The target was a 2Fe-2S iron-sulfur cluster-binding protein from Effusibacillus.

Target sequence: MKKSKVRIMPHNKSVEVRTGTMFLTAAILARVPLQHRCGGKGSCGTCKARIDSQFPLSSLTRWEERLLSQEEIGDGFRLSCQCRVTGESTLTVPESPLQRIVKQHLKPQ

Starting antibody Fv, numbered sequentially along each chain: VH: QVQLKESGPGLVAPSQSLSITCTVSGFSLTSYGVHWVRQPPGKGLEWLGVIYKGGNLTYNSALMSRLSINRDNSKSQVFLKLNSLQTDDTAIYYCARGIIRGSLIIAYWGQGTLVTVSA VL: DIQMTQSPASLSASVGETVTITCRASENIGNDLAWYQHKQGKSPQLLVYNADELWEGVPSRFSGSGSGTQFSLKINSLQPEDFGSYYCQHSPPRRVTFGGGTKLEIK

Modelled complex:
């Protein structure tokens, strides 16, 4: 049974999961919030995150082909509920909308 | 300067596998995608697939059952493997780099390597 | 997959002439189209991307136009170095498709 380390950014948390584990599951196990309104079924697109790996990632699913733009695919975005861990990788989760608004109003001097 | 160079076997027998290495310099594989394209003699260009900077892959749908692309970012190398060769797999094989705004547009090409599939 | 149809398959022209090569997509592809030049014994060269944007170092006598399903590459005042094959390329969300090519020959 092979395990791979997934680093989750920007929270800088890591979890070891079995090869083939969904990235959404890795985020849940690491207790990092990541939206998944449809419950991980791939139909809503809210689990979108950037994934970077030294190795090829699992093939795009039909849901991902429908819900991700070509630019997003090229930039490393996947639906975390549709992409399986294939090796050591980094998952970068988006800021929540509230966190983004708070940062914009609290810019340092 | 951006450079890509293919290194392949030259001559390969039918039913065997083809392995080609693309060695890149002047850029990081974490910043740009790498495409594979071939041209059979007397025919047009045929796109084979891409590995994007983040590790996402797509393949030509007609070839995906026989084709795999891998990479080693630390060695600046991308690998093409094509199984179950036939004589119509004879072609010049190119690796090529996409541009920084995604890997959608192919801008920099290797010199190409001829692979002949013959008994 | 989206099919790309180039016309003509071959074209003869003289130095100094202006030529137009066309590419038709089987579906609306917006402006996701690029043009390449490929001379025998050389690697392909990007000319135009996003249908009408000229790549770095490409002479201004090249221009691209079109959107949706119909696209053209125009070469003004042909030079001797312009003879060779030309390919359109659709850059679809997941898979790249080249047109069948147009061979531009000296008359």

All structures and effects of sequence changes described here came from computational prediction, and none was measured.

## Design 1: heavy-chain Gly54→Ser

Predicted affinity fell sharply with heavy-chain Gly54→Ser. In the parent sequence, this CDR-H2 glycine made a backbone-to-backbone hydrogen bond with target Ser53. Glycine allows close approaches and unusual backbone angles, so even a small side chain may have disturbed that arrangement. The variant could not be placed reliably on the target, leaving the cause uncertain.

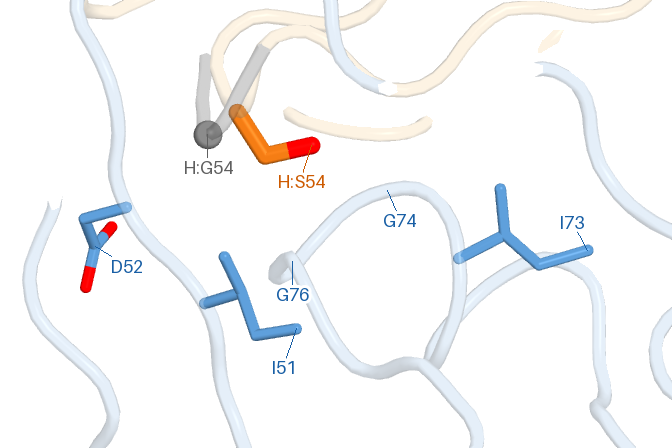
Heavy-chain Gly54→Ser near target Ile51, Asp52, Ile73, Gly74 and Gly76, with the old side chain in gray, the new one in orange and target residues in blue. In every panel, a dashed line is a polar contact in that particular model; only those that persist from model to model count as bonds in the text.

## Design 2: heavy-chain Leu57→Met

Heavy-chain Leu57→Met came out far behind in the prediction. The CDR-H2 leucine had rested against target Pro56, whereas the methionine variant had no dependable binding mode. Both side chains are hydrophobic, but methionine is unbranched and more flexible, and it may have fitted the proline ring less well.

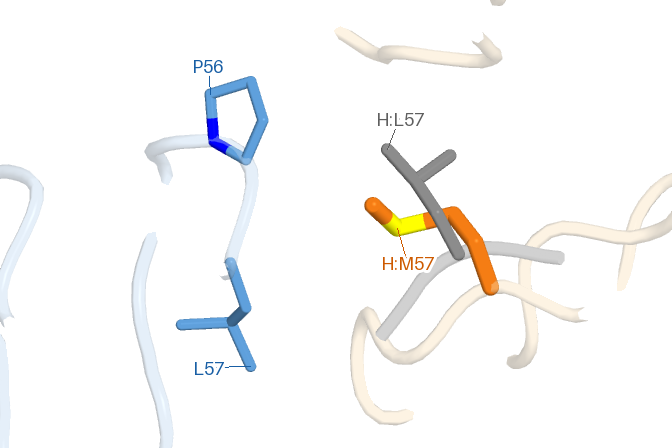
Heavy-chain Leu57→Met beside target Pro56 and Leu57.

## Design 3: heavy-chain Arg101→Tyr

With heavy-chain Arg101→Tyr, predicted affinity dropped steeply. This CDR-H3 arginine had no persistent contact with the target, so no broken interaction explained why the modelled complex became unreliable. Its positive charge may have complemented the acidic target residues Glu71 and Asp75 from a distance.

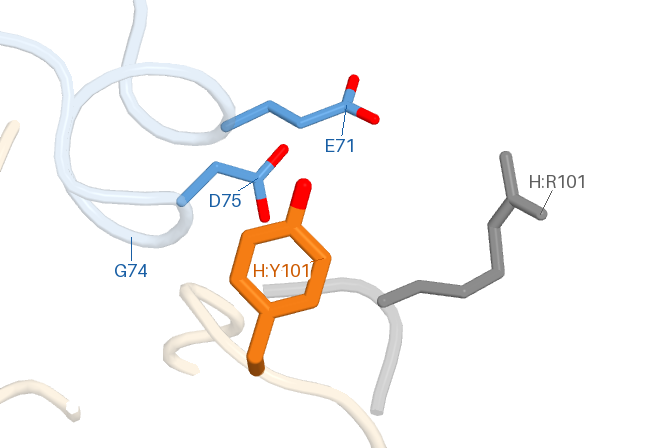
Heavy-chain Arg101→Tyr overlaid on the parent's pose, with target Glu71, Gly74 and Asp75.

## Design 4: heavy-chain Gly54→Ala

The substitution heavy-chain Gly54→Ala left the design well behind its parent in the prediction. Where glycine had bonded to the backbone of target Ser53, alanine gave no trustworthy arrangement. It adds only a methyl group, which suggested that this parent had little tolerance for extra bulk or reduced flexibility there.

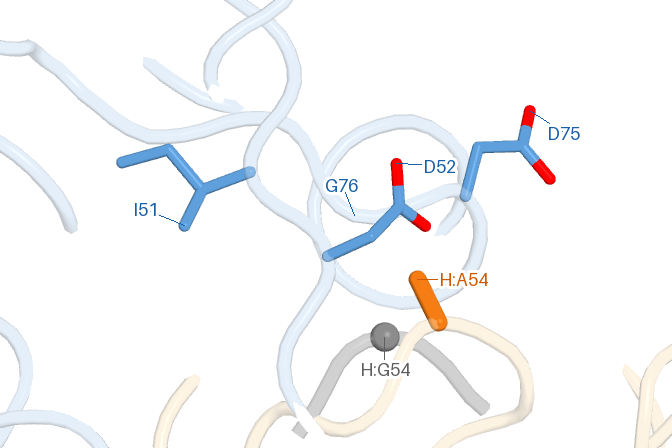
Heavy-chain Gly54→Ala near target Ile51, Asp52, Asp75 and Gly76.

## Design 5: heavy-chain Ser103→Gly

Predicted affinity was much lower after heavy-chain Ser103→Gly. The serine had not engaged the target steadily, and the variant's docking was uncertain, so contacts offered no explanation. Glycine may have loosened CDR-H3, where the neighboring Leu104 leaned on target Gln70.

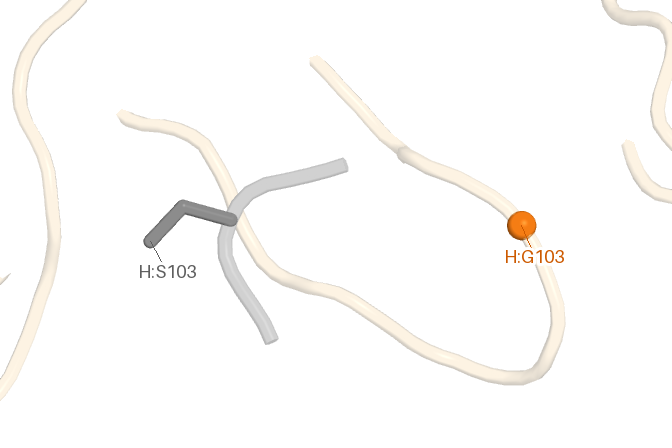
Heavy-chain Ser103→Gly overlaid on the parent's pose, with no target residue close enough to draw.

## Design 6: heavy-chain Tyr52→His and Gly54→Ile

Together, heavy-chain Tyr52→His and Gly54→Ile caused a large fall in predicted affinity. The tyrosine had covered target Ile73 and Gly74, next to the glycine's backbone bond with target Ser53. Histidine offers a smaller, more polar ring, while isoleucine adds bulk close to the backbone. No convincing complex emerged, and the two effects could not be separated.

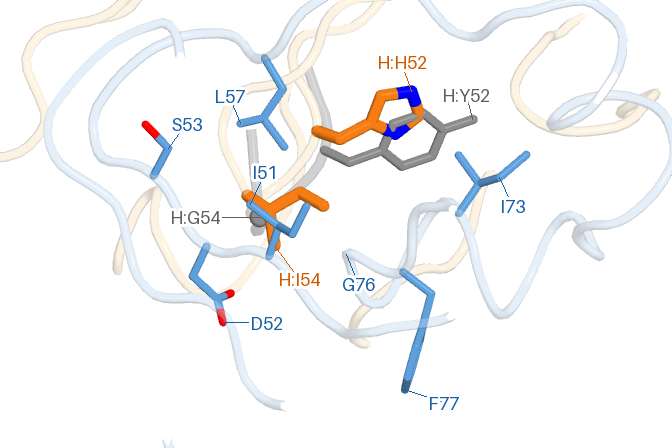
Heavy-chain Tyr52→His and Gly54→Ile overlaid on the parent's pose, with target Ile51, Asp52, Ser53, Leu57, Ile73, Gly76 and Phe77.

## Design 7: light-chain Pro92→Ile

Light-chain Pro92→Ile came out ahead in the prediction. The CDR-L3 proline had only grazed target Gln70, and isoleucine made no lasting contact, so direct interactions did not account for the gain. Removing proline's backbone constraint may have let the loop present light-chain Arg94 and Arg95 more favorably. This design became the parent sequence.

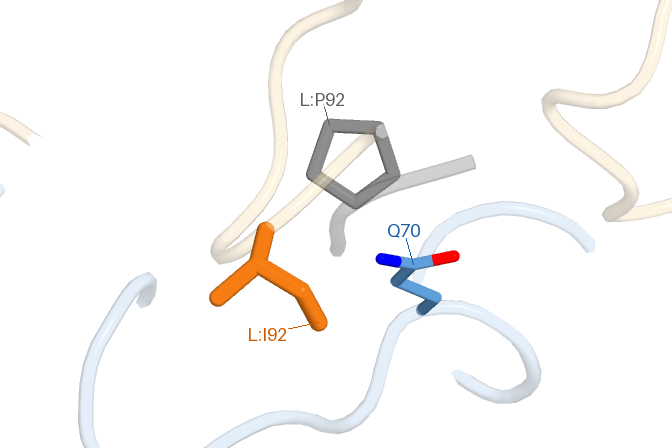
Light-chain Pro92→Ile near target Gln70.

## Design 8: heavy-chain Gly102→Arg

Heavy-chain Gly102→Arg lowered predicted affinity greatly. The CDR-H3 glycine had brushed target Gln70 and Gly74, but with arginine the antibody found no well-defined position. A long, charged side chain may have been hard to accommodate without changing the loop's shape. The parent sequence stayed as it was.

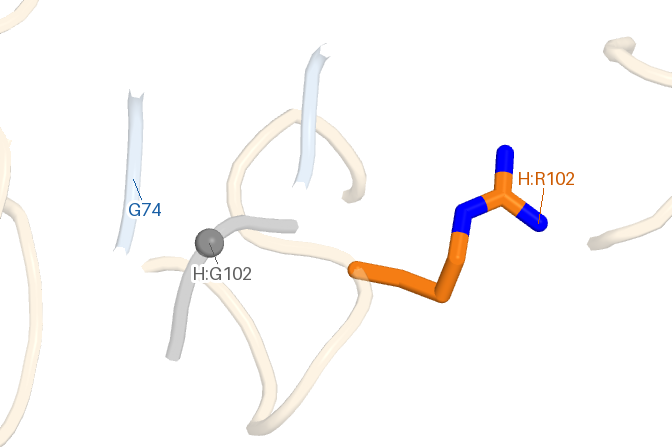
Heavy-chain Gly102→Arg overlaid on the parent's pose, with target Gly74.

## Design 9: heavy-chain Thr58→Ile and light-chain Arg94→Lys

Predicted affinity rose when heavy-chain Thr58→Ile was combined with light-chain Arg94→Lys. The CDR-H2 threonine had made no consistent contact, whereas isoleucine packed against target Leu60, a natural pairing of hydrophobic side chains.

In CDR-L3, lysine kept arginine's hydrogen bonds to the backbone of target Glu65 and Leu68 and its packing against Glu65 and Ile73. It also lay against target Ser69 and Gln70, perhaps because its smaller tip fitted more closely. Heavy-chain Gly102 gained a backbone hydrogen bond to target Gln70 as well. Neither substitution could be credited alone, and both were carried into the parent sequence.

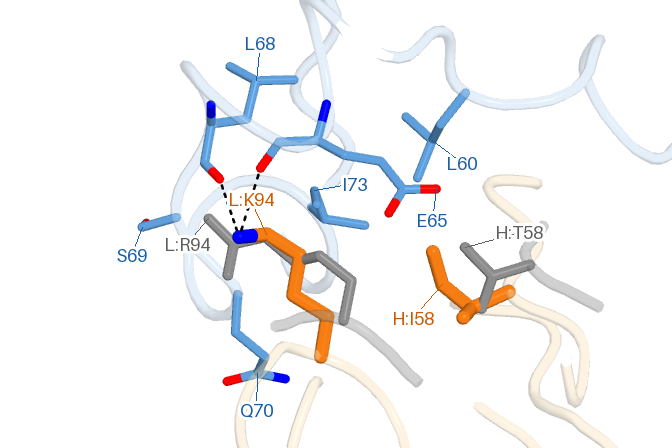
Heavy-chain Thr58→Ile and light-chain Arg94→Lys with target Leu60, Glu65, Leu68, Ser69, Gln70 and Ile73.

## Design 10: heavy-chain Gly54→Ala

In the updated parent sequence, heavy-chain Gly54→Ala came out behind in the prediction, by a smaller margin than before. Alanine preserved the backbone bond to target Ser53 and added packing against target Asp52. However, heavy-chain Tyr52 lost a hydrogen bond that it made to target Gln70 in this parent, and heavy-chain Lys53 lost contact with target Asp75. The methyl group seemed to have gained its contact at its neighbors' expense.

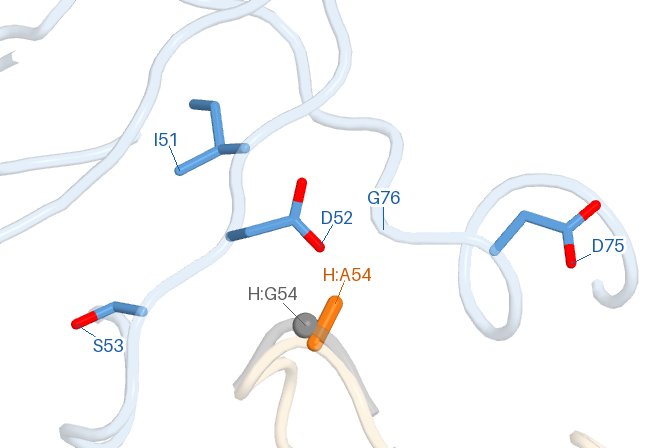
Heavy-chain Gly54→Ala with target Ile51, Asp52, Ser53, Asp75 and Gly76.

## Design 11: heavy-chain Gly54→Trp

A steep fall in predicted affinity followed heavy-chain Gly54→Trp. The parent's close backbone pairing with target Ser53 gave way to an uncertain complex. Tryptophan's large, rigid indole was probably too bulky for so tight an approach.

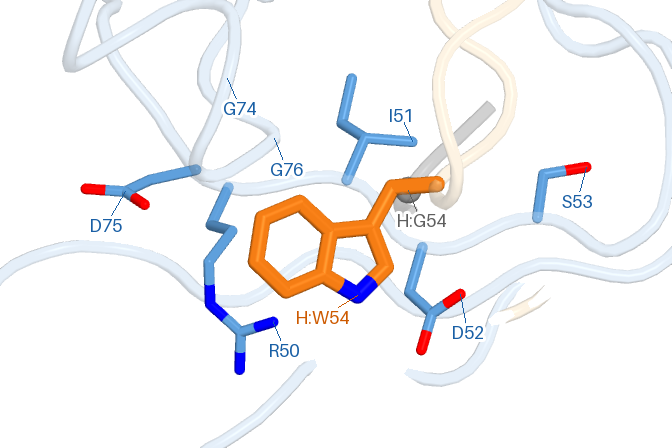
Heavy-chain Gly54→Trp among target Arg50, Ile51, Asp52, Ser53, Gly74, Asp75 and Gly76.

## Design 12: heavy-chain Gly102→Arg and light-chain Val96→Trp

The pairing of heavy-chain Gly102→Arg with light-chain Val96→Trp finished far behind in the prediction. Arginine lost glycine's backbone hydrogen bond to target Gln70 and formed nothing stable in return. In CDR-L3, valine had no regular target contact, and tryptophan only skimmed Gln70. Light-chain Lys94 also lost its bond to target Leu68 and its packing against Ser69 and Gln70. Gly102→Arg had been damaging by itself in design 8 and may have been enough here, so the tryptophan's contribution remained unknown.

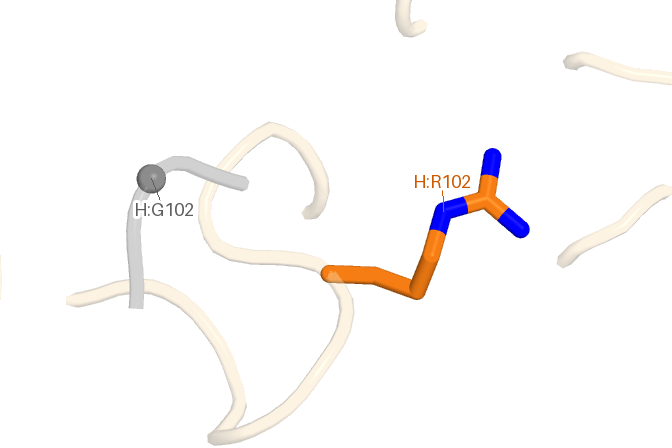
Heavy-chain Gly102→Arg with the parent overlaid on the new pose and no target residue close enough to draw.

## Design 13: heavy-chain Tyr52→Trp

Predicted affinity fell markedly with heavy-chain Tyr52→Trp. Tryptophan still covered target Ile73 and Gly74 but did not reproduce tyrosine's hydrogen bond to Gln70. Heavy-chain Ile58 also came away from target Leu60, and a new salt bridge between heavy-chain Lys53 and target Asp75 did not compensate. The site appeared to suit tyrosine's particular combination of ring size and hydroxyl group.

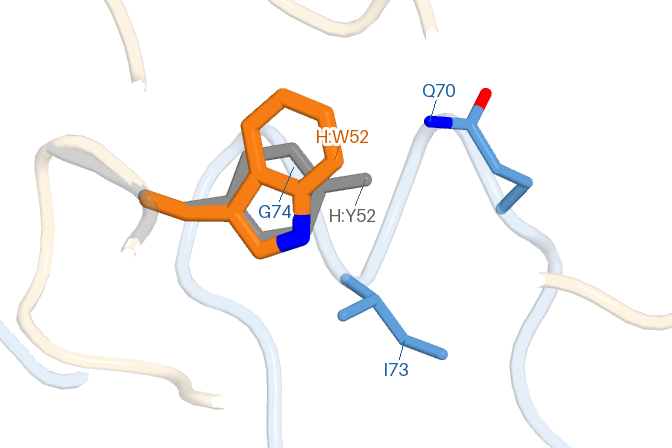
Heavy-chain Tyr52→Trp with target Gln70, Ile73 and Gly74.

## Design 14: heavy-chain Leu57→Lys

Heavy-chain Leu57→Lys put the design a long way behind in the prediction. Leucine had packed against target Pro56, and the lysine variant yielded no credible placement. A charge is poorly suited to that nonpolar surface, but neutral methionine had also fared badly, so the loss of leucine's compact, branched shape was the likelier shared cause.

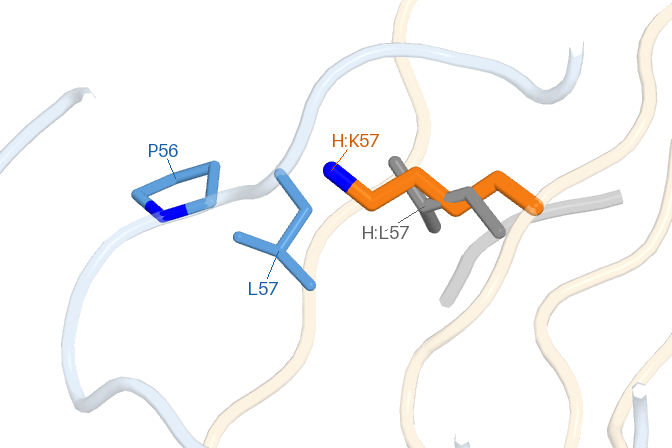
Heavy-chain Leu57→Lys beside target Pro56 and Leu57.

## Design 15: heavy-chain Gly54→Ser

Made in the current parent sequence, heavy-chain Gly54→Ser raised predicted affinity. The antibody shifted on the target, and in place of glycine's bond to target Ser53, serine hydrogen-bonded to the backbone of Ile73 and packed against Gly74. Heavy-chain Tyr52 gained packing on target Gln70, Lys53 moved from target Asp75 to Gly74, and Asn56 reached target Leu60. Heavy-chain Ile51 left target Pro56, and heavy-chain Gly55 lost its backbone bond to target Leu57.

The same substitution had been strongly unfavorable in design 1. The substitutions retained since then may have supported the shifted pose, in which a small hydroxyl-bearing side chain, unlike alanine's methyl, could find a polar partner. Ser54 was kept.

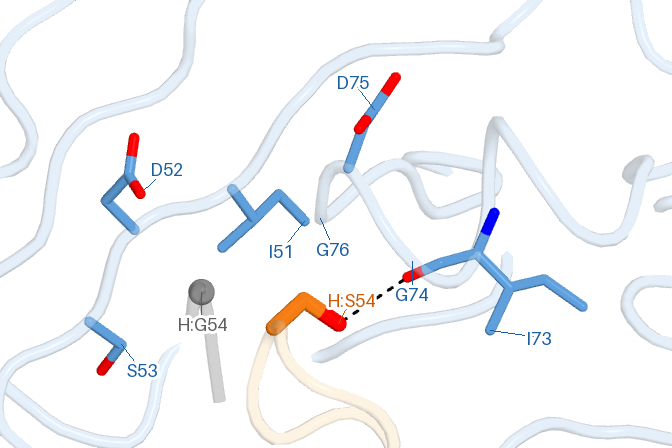
Heavy-chain Gly54→Ser with target Ile51, Asp52, Ser53, Ile73, Gly74, Asp75 and Gly76.

## The resulting sequence

Design 15 was the best overall, with a confidently modelled interface and a predicted affinity far above that of the start. It carried heavy-chain Gly54→Ser and Thr58→Ile, and light-chain Pro92→Ile and Arg94→Lys.

Final sequence: VH: QVQLKESGPGLVAPSQSLSITCTVSGFSLTSYGVHWVRQPPGKGLEWLGVIYKSGNLIYNSALMSRLSINRDNSKSQVFLKLNSLQTDDTAIYYCARGIIRGSLIIAYWGQGTLVTVSA VL: DIQMTQSPASLSASVGETVTITCRASENIGNDLAWYQHKQGKSPQLLVYNADELWEGVPSRFSGSGSGTQFSLKINSLQPEDFGSYYCQHSIPKRVTFGGGTKLEIK

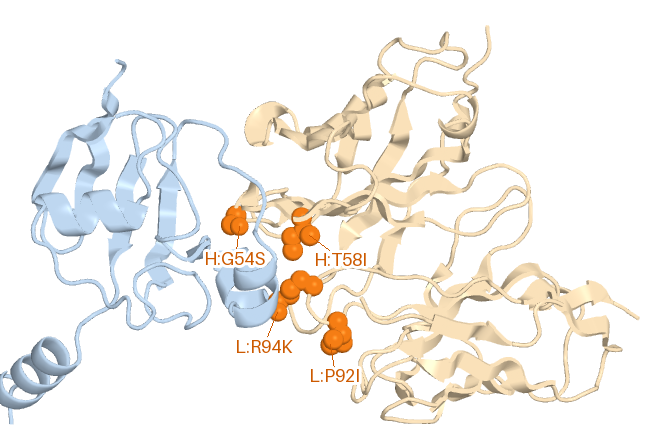
The whole final complex, with the target in pale blue, the antibody in pale orange and side chains that differ from the start as orange spheres.

## What the predictions favored

The predictions favored a binder that covered the target from Ser59 to Phe77, chiefly through CDR-H2 and CDR-L3. Target Gln70, Ile73 and Gly74 suited an aromatic ring with a hydrogen-bonding tip, supplied by heavy-chain Tyr52, with heavy-chain Leu104 adding packing on Gln70. The backbone of target Ile73 and Phe77 suited small polar side chains: heavy-chain Ser54 and Asn56 both bonded to Ile73, and Asn56 also to Phe77.

Around target Ser59 and Leu60, the preference was for branched hydrophobic residues. Heavy-chain Ile58 packed on Leu60, while heavy-chain Leu57 lay against Ser59 and paired with the Leu60 backbone. Near target Glu65, long, positively charged side chains fitted well. Light-chain Lys94 bonded to the backbone of Glu65 and Leu68, and light-chain Arg95 formed a salt bridge with Glu65. Arg95 also sat near the like charge of target Arg62, which was met by light-chain Asp1 and heavy-chain Ser61.

The predictions disfavored bulk at heavy-chain positions 54 and 102, tryptophan in place of heavy-chain Tyr52, and methionine or lysine in place of heavy-chain Leu57. They also argued against assuming that residues without steady contacts were free to change, since replacing heavy-chain Arg101 or Ser103 was costly. These preferences depended on context: serine at heavy-chain position 54 was favored only after other positions in CDR-H2 and CDR-L3 had changed.